Client: The target is a STAS/SEC14 domain-containing protein from Hymenobacter: MYMKILYSDDCVQVVLHDNGYRTALEVNWLNRCTGEELQRATVQAIMLARRHQVNAWIANDQGLGKLSLVDMHWAEQMLENMHRDLGLDRFALLMSDLPHNREKFSPYIQKYTKPHSPLELNLFEDIGTARAWALDPQ

The starting antibody Fv, numbered sequentially along each chain, is: VH: QVQLVQSGAEVQKPGASVKVSCKASGYTFTFSLINWVRQATGQGLEWMGWMDPDEGTTGYAQKFQGRVTLTRNTSISTAYMELTSLRSEDTAVYYCATSSPEEGLSFNTFAYWGQGTLVTVSS VL: DIQLTQSPSSLSASVGDSVTITCRASQGIYNFLAWYQQRPGKVPEVLIYAADSLRSGVPSRFSGSGSGTDFTLTISSLQPEDVATYYCQKLFKSPFTFGQGTRLEIK

Predicted structure:
């Protein structure tokens, strides 16, 4: 089991997990990060996921501050393209604790939580459970 | 039912301003962007800008930067487009458009359109 | 800014034909492209979002494909009511630009 912080700033911490069978990128949002700052941080995480050829993405949005509608549009665009661009087969999501973000974004996410090939998206309340699922070789 | 109802046709002189309203119903007004699009007679669709009704923030197409102002009044679920320093080439039908989270479409899909407001600029 | 170019600018076809309209972006826009139909005298209506997702209530003879820079709208059995102008629209990064349109007529 290997765990390494690849990138960290005021907005986001990006952690690589590798258990010899699967590789996951965990993106922990730490504060409100909006507009260009959010977009730059997201692109950085995607570049790291590509460089390390990860199988899974763990989106920890629990600490994510209020998103504007434009930021939500950006986030949806990135979700739609991650499985196509990165070859991911699993996407673990810990949704934001803020009711504002949950209410506006939840309807769009629900259409992706049903099983379909090639990407599987599941919702979690606990980071340990999300990591276990993302890295499970089965 | 999501519905956008726009104010009526306007006739203006060059150099004047116009303000078009767009009243939304059938969804939570602050949950979706309002976009504005215009179409001159026999011409294509031209995107003018977006407005976030929750925060009141905006983004404009470069062509309209400095002449267009997008606003809203959340208490009456109404968006506004104001265009200043009107010219004859601003003669067009002006539309508002929005999405709806409950339908499960992508964010910012222009799924619902107002009926359009004809603005005529003539000397 | 990312430009969209639709092709052809106009086309004429017979009922029952299969027609194809293309939209090309000057830079990659992933799948953030929508297709609209505007019948004469009517407001635009979205047919397809996210490049290939058909809106509920749109006839299945309409389909979209493509990603990145090259996108296609196909009408696979042209009907008389399909006389319209068709627009693509980029929804990746502002500005949310439309293509110049393709006018479709029935012979």
């Amino acid at each position: 089991m290997y765990m390494k912080i690849l990138y960290s700033d005021d907005c986001v911490q990006v952690v690589l997990h590798d258990n010899g069978y699967r590789t996951a990128l965990e993106v922990n949002w730490l504060n409100r990060c909006t507009g260009e700052e959010l977009q730059r941080a997201t692109v950085q995480a995607i570049m790291l996921a590509r460089r390390h050829q990860v199988n899974a993405w763990i989106a920890n949005d629990q600490g994510l501050g209020k998103l504007s509608l434009v930021d939500m549009h950006w986030a949806e665009q990135m979700l739609e393209n991650m499985h196509r661009d990165l070859g991911l087969d699993r996407f673990a999501l810990l949704m934001s604790d803020l009711p504002h973000n949950r209410e506006k974004f939840s309807p769009y996410i629900q259409k992706y939580t049903k099983p379909h090939s090639p990407l599987e998206l599941n919702l979690f309340e606990d980071i340990g459970t999300a990591r276990a699922w993302a890295l499970d070789p089965q | 039912q999501v519905q956008l109802v726009q104010s009526g046709a306007e006739v203006q002189k060059p150099g004047a301003s116009v303000k078009v309203s767009c009243k939304a119903s059938g969804y939570t007004f602050t949950f979706s962007l309002i976009n504005w699009v215009r179409q001159a007679t026999g011409q294509g669709l031209e995107w003018m800008g977006w407005m976030d009704p929750d925060e009141g923030t905006t983004g404009y197409a470069q062509k309209f930067q400095g002449r267009v102002t997008l606003t809203r009044n959340t208490s009456i679920s109404t968006a506004y487009m104001e265009l200043t320093s009107l010219r004859s080439e601003d003669t067009a039908v002006y539309y508002c458009a929005t999405s709806s989270p409950e339908e499960g479409l992508s964010f910012n899909t222009f799924a619902y359109w107002g009926q359009g407001t004809l603005v005529t600029v003539s000397s | 800014d990312i430009q969209l170019t639709q092709s052809p600018s106009s086309l004429s076809a017979s009922v029952g034909d299969s027609v194809t309209i293309t939209c090309r972006a000057s830079q990659g826009i992933y799948n953030f492209l929508a297709w609209y139909q505007q019948r004469p005298g009517k407001v635009p209506e979205v047919l397809i979002y996210a490049a290939d997702s058909l809106r509920s209530g749109v006839p299945s003879r309409f389909s979209g494909s493509g990603s990145g820079t090259d996108f296609t709208l196909t009408i696979s059995s042209l009907q008389p009511e399909d006389v319209a102008t068709y627009y693509c629209q980029k929804l990746f990064k502002s500005p949310f630009t439309f293509g110049q349109g393709t006018r479709l007529e029935i012979k």

Consultant: All structures and outcomes here are model predictions, untested by experiment.

Client: What is the expected outcome of the first trial, heavy-chain S32I with S106I?

Consultant: Binding is likely impaired, so the parent sequence stays. Heavy-chain position 32 grazes target L69 either way, but isoleucine at 106 loses serine's glancing contacts with target Y108 and K111. Heavy-chain P101 and F107 also leave Y108, suggesting that their loop sits less well.

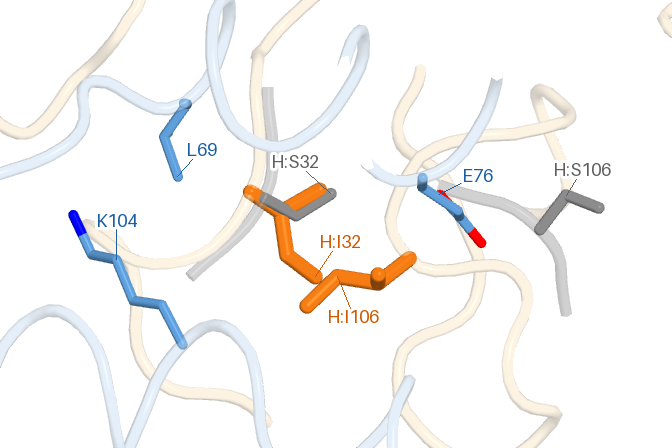
Heavy-chain S106I and S32I near target L69, E76 and K104, with old side chains gray, new ones orange and target residues blue. Dashes in these pictures mark polar contacts in a single prediction; only those that persist from model to model count as bonds in the text.

Client: Does heavy-chain P101T with light-chain Y30G improve binding, or is it a liability?

Consultant: It's a predicted liability, and is dropped. Threonine rests on target P107 instead of Y108, while glycine gives up tyrosine's packing against target N81 and D85. Heavy-chain F107 also loses target H73.

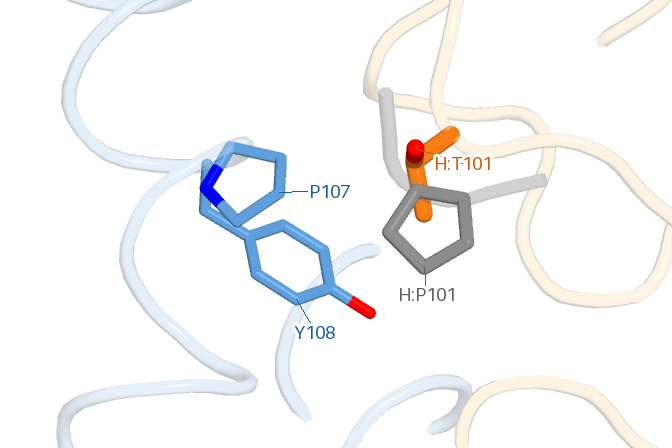
Heavy-chain P101T beside target P107 and Y108.

Client: Does heavy-chain S106Y with light-chain Y30F bind more tightly than the parent sequence?

Consultant: Yes, it is predicted to, and both swaps carry forward. Where serine only skims the surface, tyrosine lies against target E76 and Q77 and hydrogen-bonds to E80. A large ring with a polar tip plausibly suits this polar helix face. However, the light-chain phenylalanine also trades target D85 for the more hydrophobic M78, so credit may be shared.

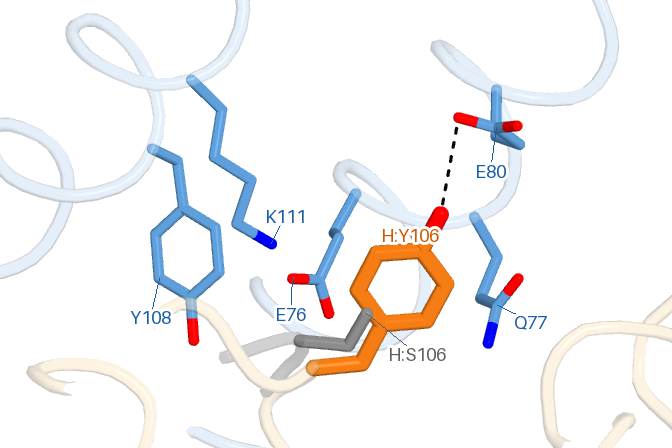
Heavy-chain S106Y among target E76, Q77, E80, Y108 and K111.

Client: How should heavy-chain F107I with light-chain F30G fare?

Consultant: Binding is likely improved, and this becomes the parent sequence. Isoleucine loses target L69 but keeps M72, H73, Y108 and the backbone hydrogen bond to E76. Glycine gives up target M78 and N81. Heavy-chain F31 and L105 gain backbone hydrogen bonds to target Y108 and K111, respectively, so less bulk may let the loops settle closer.

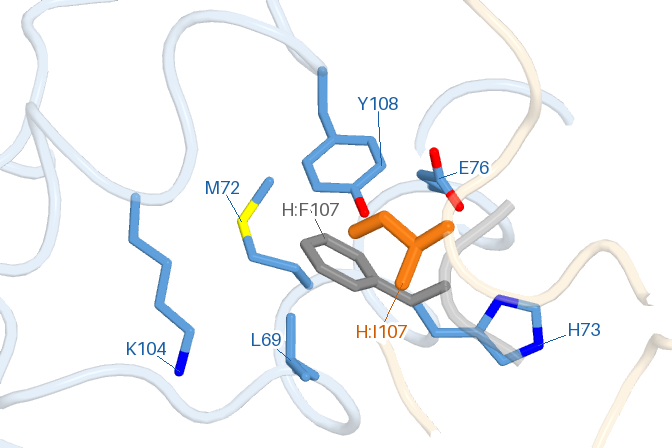
Heavy-chain F107I among target L69, M72, H73, E76 and Y108.

Client: Is heavy-chain T30Q with L105K an improvement or a liability?

Consultant: A large predicted liability. The original residues make backbone hydrogen bonds to target K104 and K111. The variant has no reliable modelled placement, so repulsion between the new lysine and target K111 is only a guess.

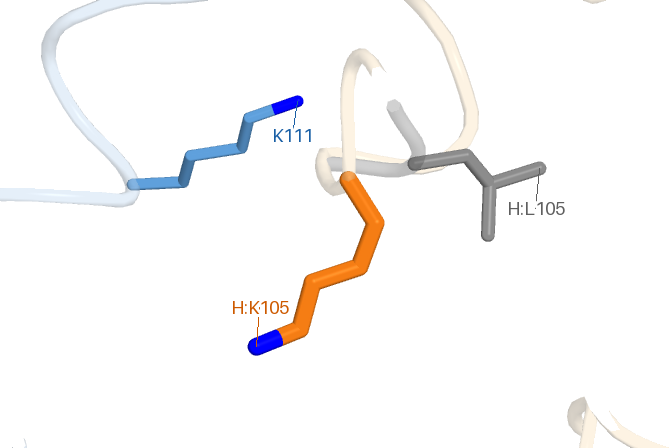
Heavy-chain L105K near target K111, overlaid on the parent's pose.

Client: Does heavy-chain D52S with light-chain G30P tighten binding?

Consultant: No, predicted binding is far weaker. Aspartate hydrogen-bonds to the backbone of target L69, which the shorter serine hardly reaches. Neither light-chain residue makes a steady contact, though proline could constrain its loop. The antibody shifts, losing backbone bonds to target Y108 and K111.

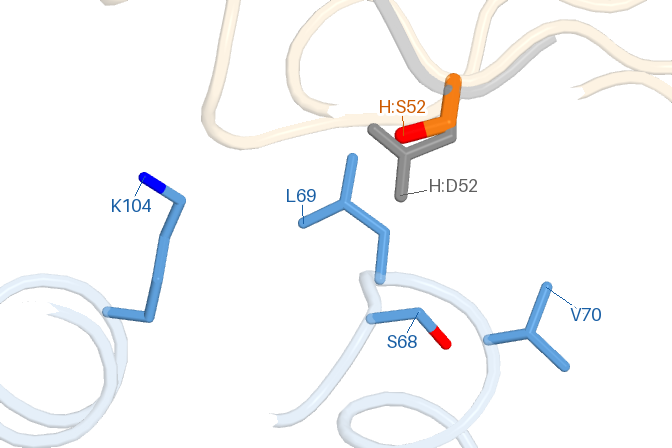
Heavy-chain D52S beside target S68, L69, V70 and K104.

Client: What is expected from heavy-chain D54M with I107L?

Consultant: Binding is likely much impaired. Methionine cannot replace aspartate's salt bridge to target K104, and leucine branches differently from the isoleucine lying against target M72, H73 and Y108. Without a dependable pose, the cause remains open.

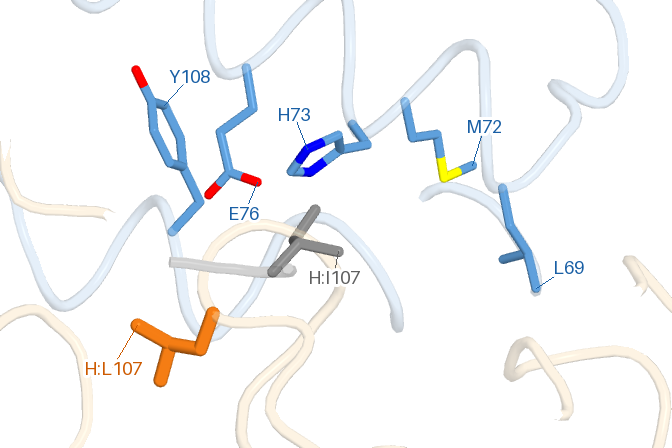
Heavy-chain I107L among target M72, H73, E76 and Y108.

Client: Does heavy-chain T30K with P53N help or hurt?

Consultant: It is predicted to hurt badly. Threonine makes a backbone bond to target K104, and proline brushes target L69. Added positive charge or lost loop rigidity might matter, but the new contacts cannot be established.

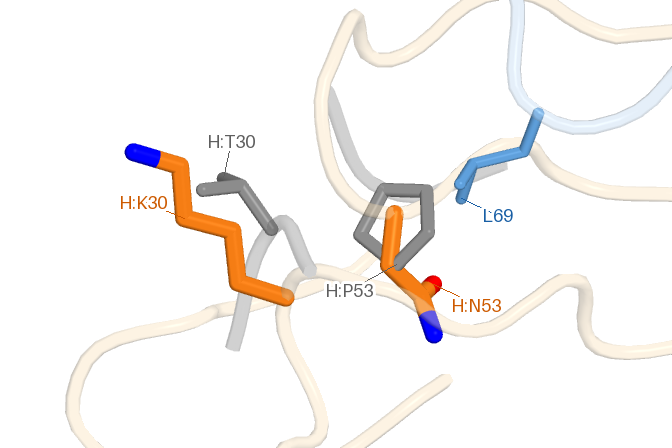
Heavy-chain T30K and P53N with target L69.

Client: Does heavy-chain L33I with Y106S bind more tightly?

Consultant: No, far less tightly in the model. Isoleucine keeps target L69 and adds V70, but serine loses tyrosine's hydrogen bond to target E80 and its packing across E76, E80, K111 and Y112. This supports the tyrosine's importance without isolating it.

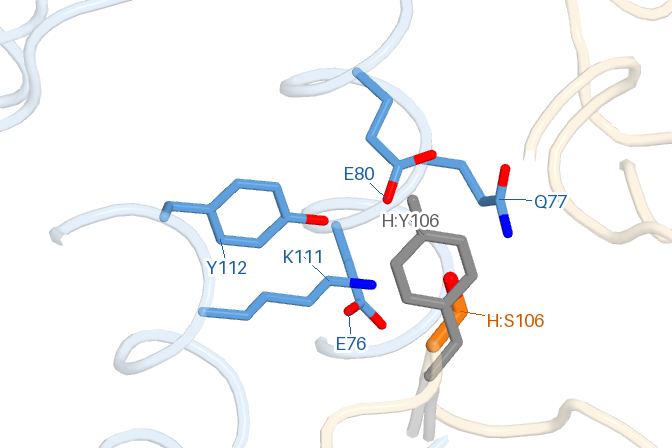
Heavy-chain Y106S among target E76, E80, K111 and Y112.

Client: What is the forecast for light-chain N31Q with L91P?

Consultant: Binding is likely far poorer, with no trustworthy pose. Asparagine only grazes target E80 and R84, whereas leucine makes a backbone hydrogen bond to target H73. Proline restricts backbone geometry and might disrupt that bond.

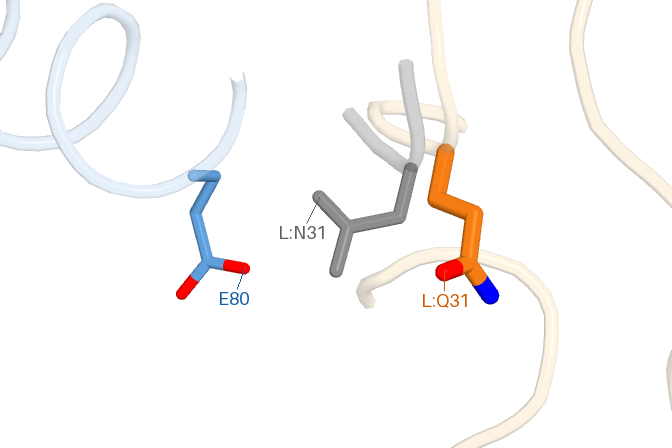
Light-chain N31Q near target E80, overlaid on the parent's pose.

Client: Is heavy-chain P101R with light-chain F96Y a gain or a liability?

Consultant: A major liability, by prediction. Arginine gains a salt bridge to target E76 and a hydrogen bond to K104's backbone, but sacrifices proline's packing against P107 and Y108. Tyrosine loses phenylalanine's contact with target H73. Backbone bonds to target Y108 and K111 also disappear, so the new polar contacts apparently cannot repay the lost fit.

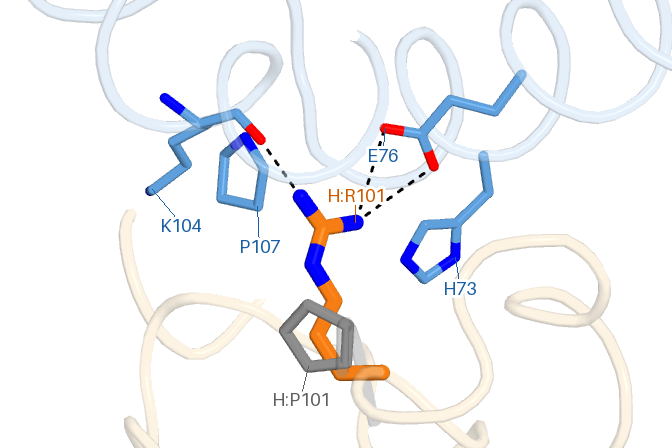
Heavy-chain P101R near target E76, K104 and P107, with the parent overlaid on the new pose.

Client: Does heavy-chain L105Q with I107R hold the target more tightly?

Consultant: No, much less tightly, the model suggests. Leucine's backbone bond to target K111 needs no particular side chain, but arginine brings charge where isoleucine meets target M72 and Y108. That mismatch is conjecture, since the variant cannot be placed confidently.

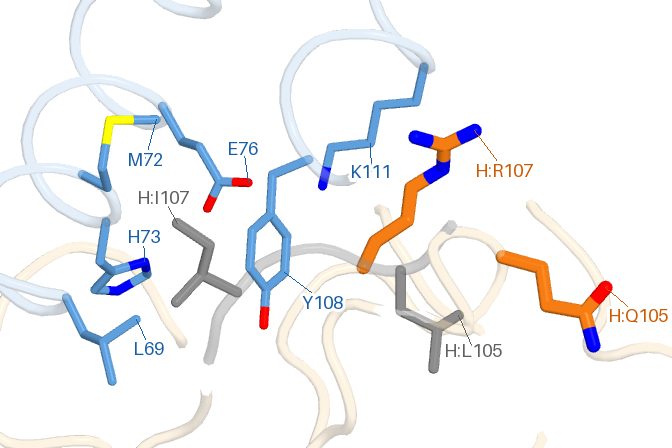
Heavy-chain I107R and L105Q near target M72, Y108 and K111, overlaid on the parent's pose.

Client: What should heavy-chain E55L with light-chain G30W do?

Consultant: It likely impairs binding. Leucine keeps target S68 and adds K66, and tryptophan reaches target V43, I46 and N81, which glycine leaves alone. Yet the pose moves and bonds to target Y108 and K111 are lost, perhaps outweighing the added surface.

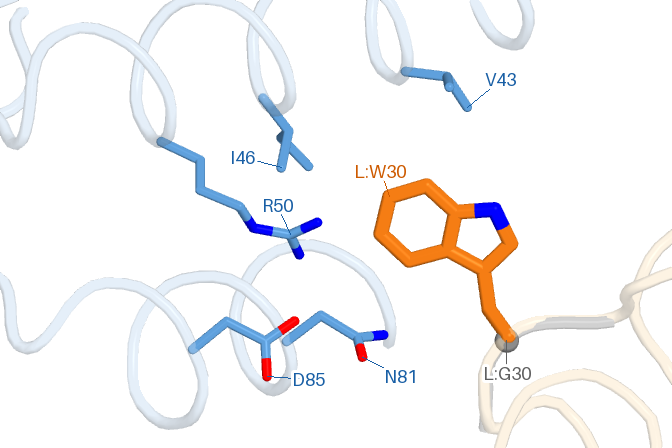
Light-chain G30W near target V43, I46 and N81, with the parent overlaid on the new pose.

Client: Does heavy-chain I107V with light-chain F32Q improve binding or harm it?

Consultant: It is predicted to harm it greatly. Valine retains isoleucine's contacts, whereas glutamine keeps only target Q77 from phenylalanine's spread over H73, E76, Q77 and E80. The missing ring is the likelier cause, though valine may contribute.

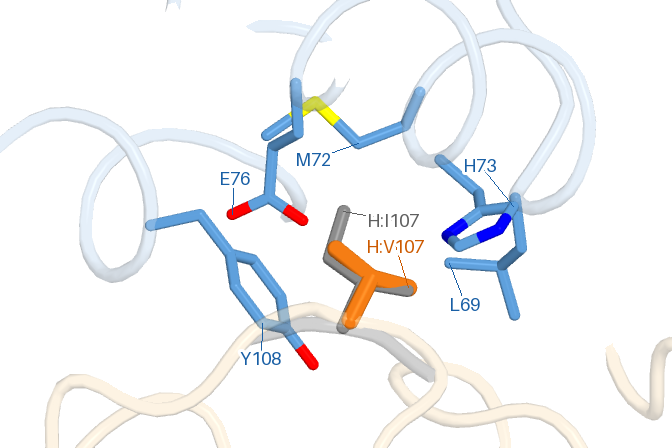
Heavy-chain I107V among target M72, H73, E76 and Y108.

Client: Is binding tighter with heavy-chain S32V and W50Y?

Consultant: No, it is expected to be far weaker. Valine lacks the hydroxyl that bonds to target Y108, and tyrosine offers target V70 a smaller ring than tryptophan does. Either could matter, but no reliable pose distinguishes them.

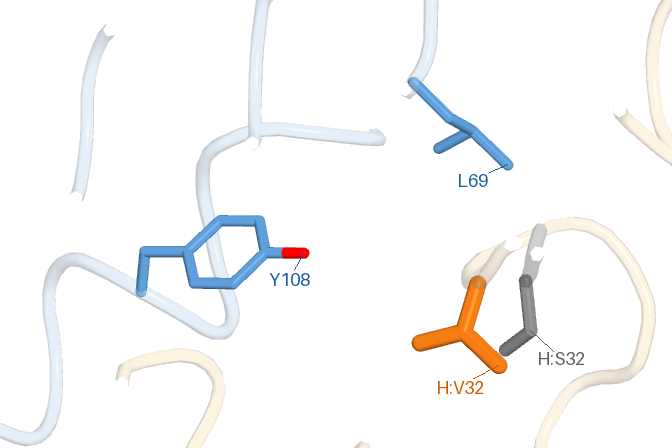
Heavy-chain S32V beside target L69 and Y108.

Client: What is the expected result of heavy-chain T30R with L105A?

Consultant: Binding is likely severely impaired. Arginine forms a salt bridge with target E103, replacing threonine's backbone bond to K104, while alanine loses the backbone bond to target K111. Hydrogen bonds to target Y108 and E80 also go, suggesting wider disturbance.

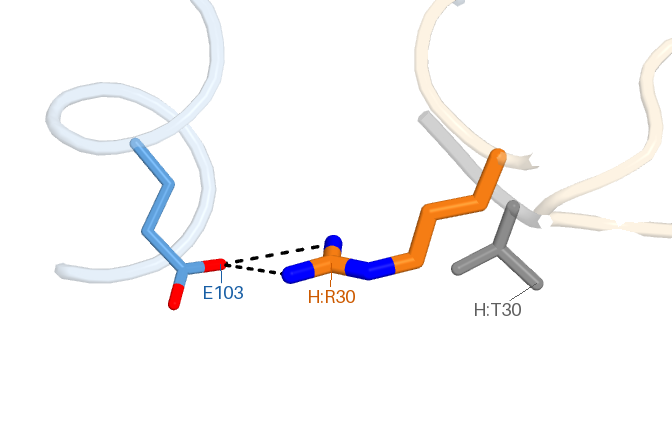
Heavy-chain T30R beside target E103.

Client: Which design is best overall?

Consultant: The one carrying heavy-chain S106Y and F107I with light-chain Y30G, reached through phenylalanine. Its predicted binding is far better than the start's, with moderate confidence in the interface: VH: QVQLVQSGAEVQKPGASVKVSCKASGYTFTFSLINWVRQATGQGLEWMGWMDPDEGTTGYAQKFQGRVTLTRNTSISTAYMELTSLRSEDTAVYYCATSSPEEGLYINTFAYWGQGTLVTVSS VL: DIQLTQSPSSLSASVGDSVTITCRASQGIGNFLAWYQQRPGKVPEVLIYAADSLRSGVPSRFSGSGSGTDFTLTISSLQPEDVATYYCQKLFKSPFTFGQGTRLEIK

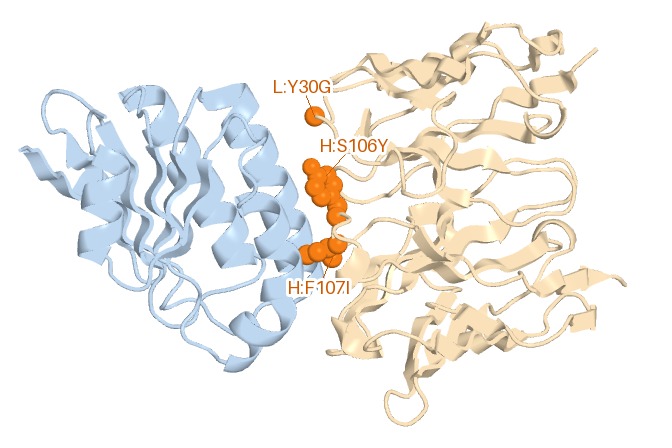
The final complex, with the target pale blue, the binder pale orange and side chains differing from the start as orange spheres.

Client: What does this target want from a binder?

Consultant: The predictions favor close packing along target M72 to E80: tyrosine at heavy-chain 106, isoleucine at heavy-chain 107, and phenylalanines at light-chain 32 and 96. They also favor heavy-chain P101 against target P107 and Y108, a small hydroxyl at heavy-chain 32, and aspartates at heavy-chain 52 and 54 for target L69's backbone and K104. Light-chain 30 needs no side chain in this setting, although glycine there also appears in a losing pair.

Because the swaps come in pairs, these individual preferences are inferences. The predictions disfavor stripping the central rings, adding positive charge at heavy-chain 30, 101, 105 or 107, and gaining peripheral contacts at the expense of backbone bonds to target Y108 and K111.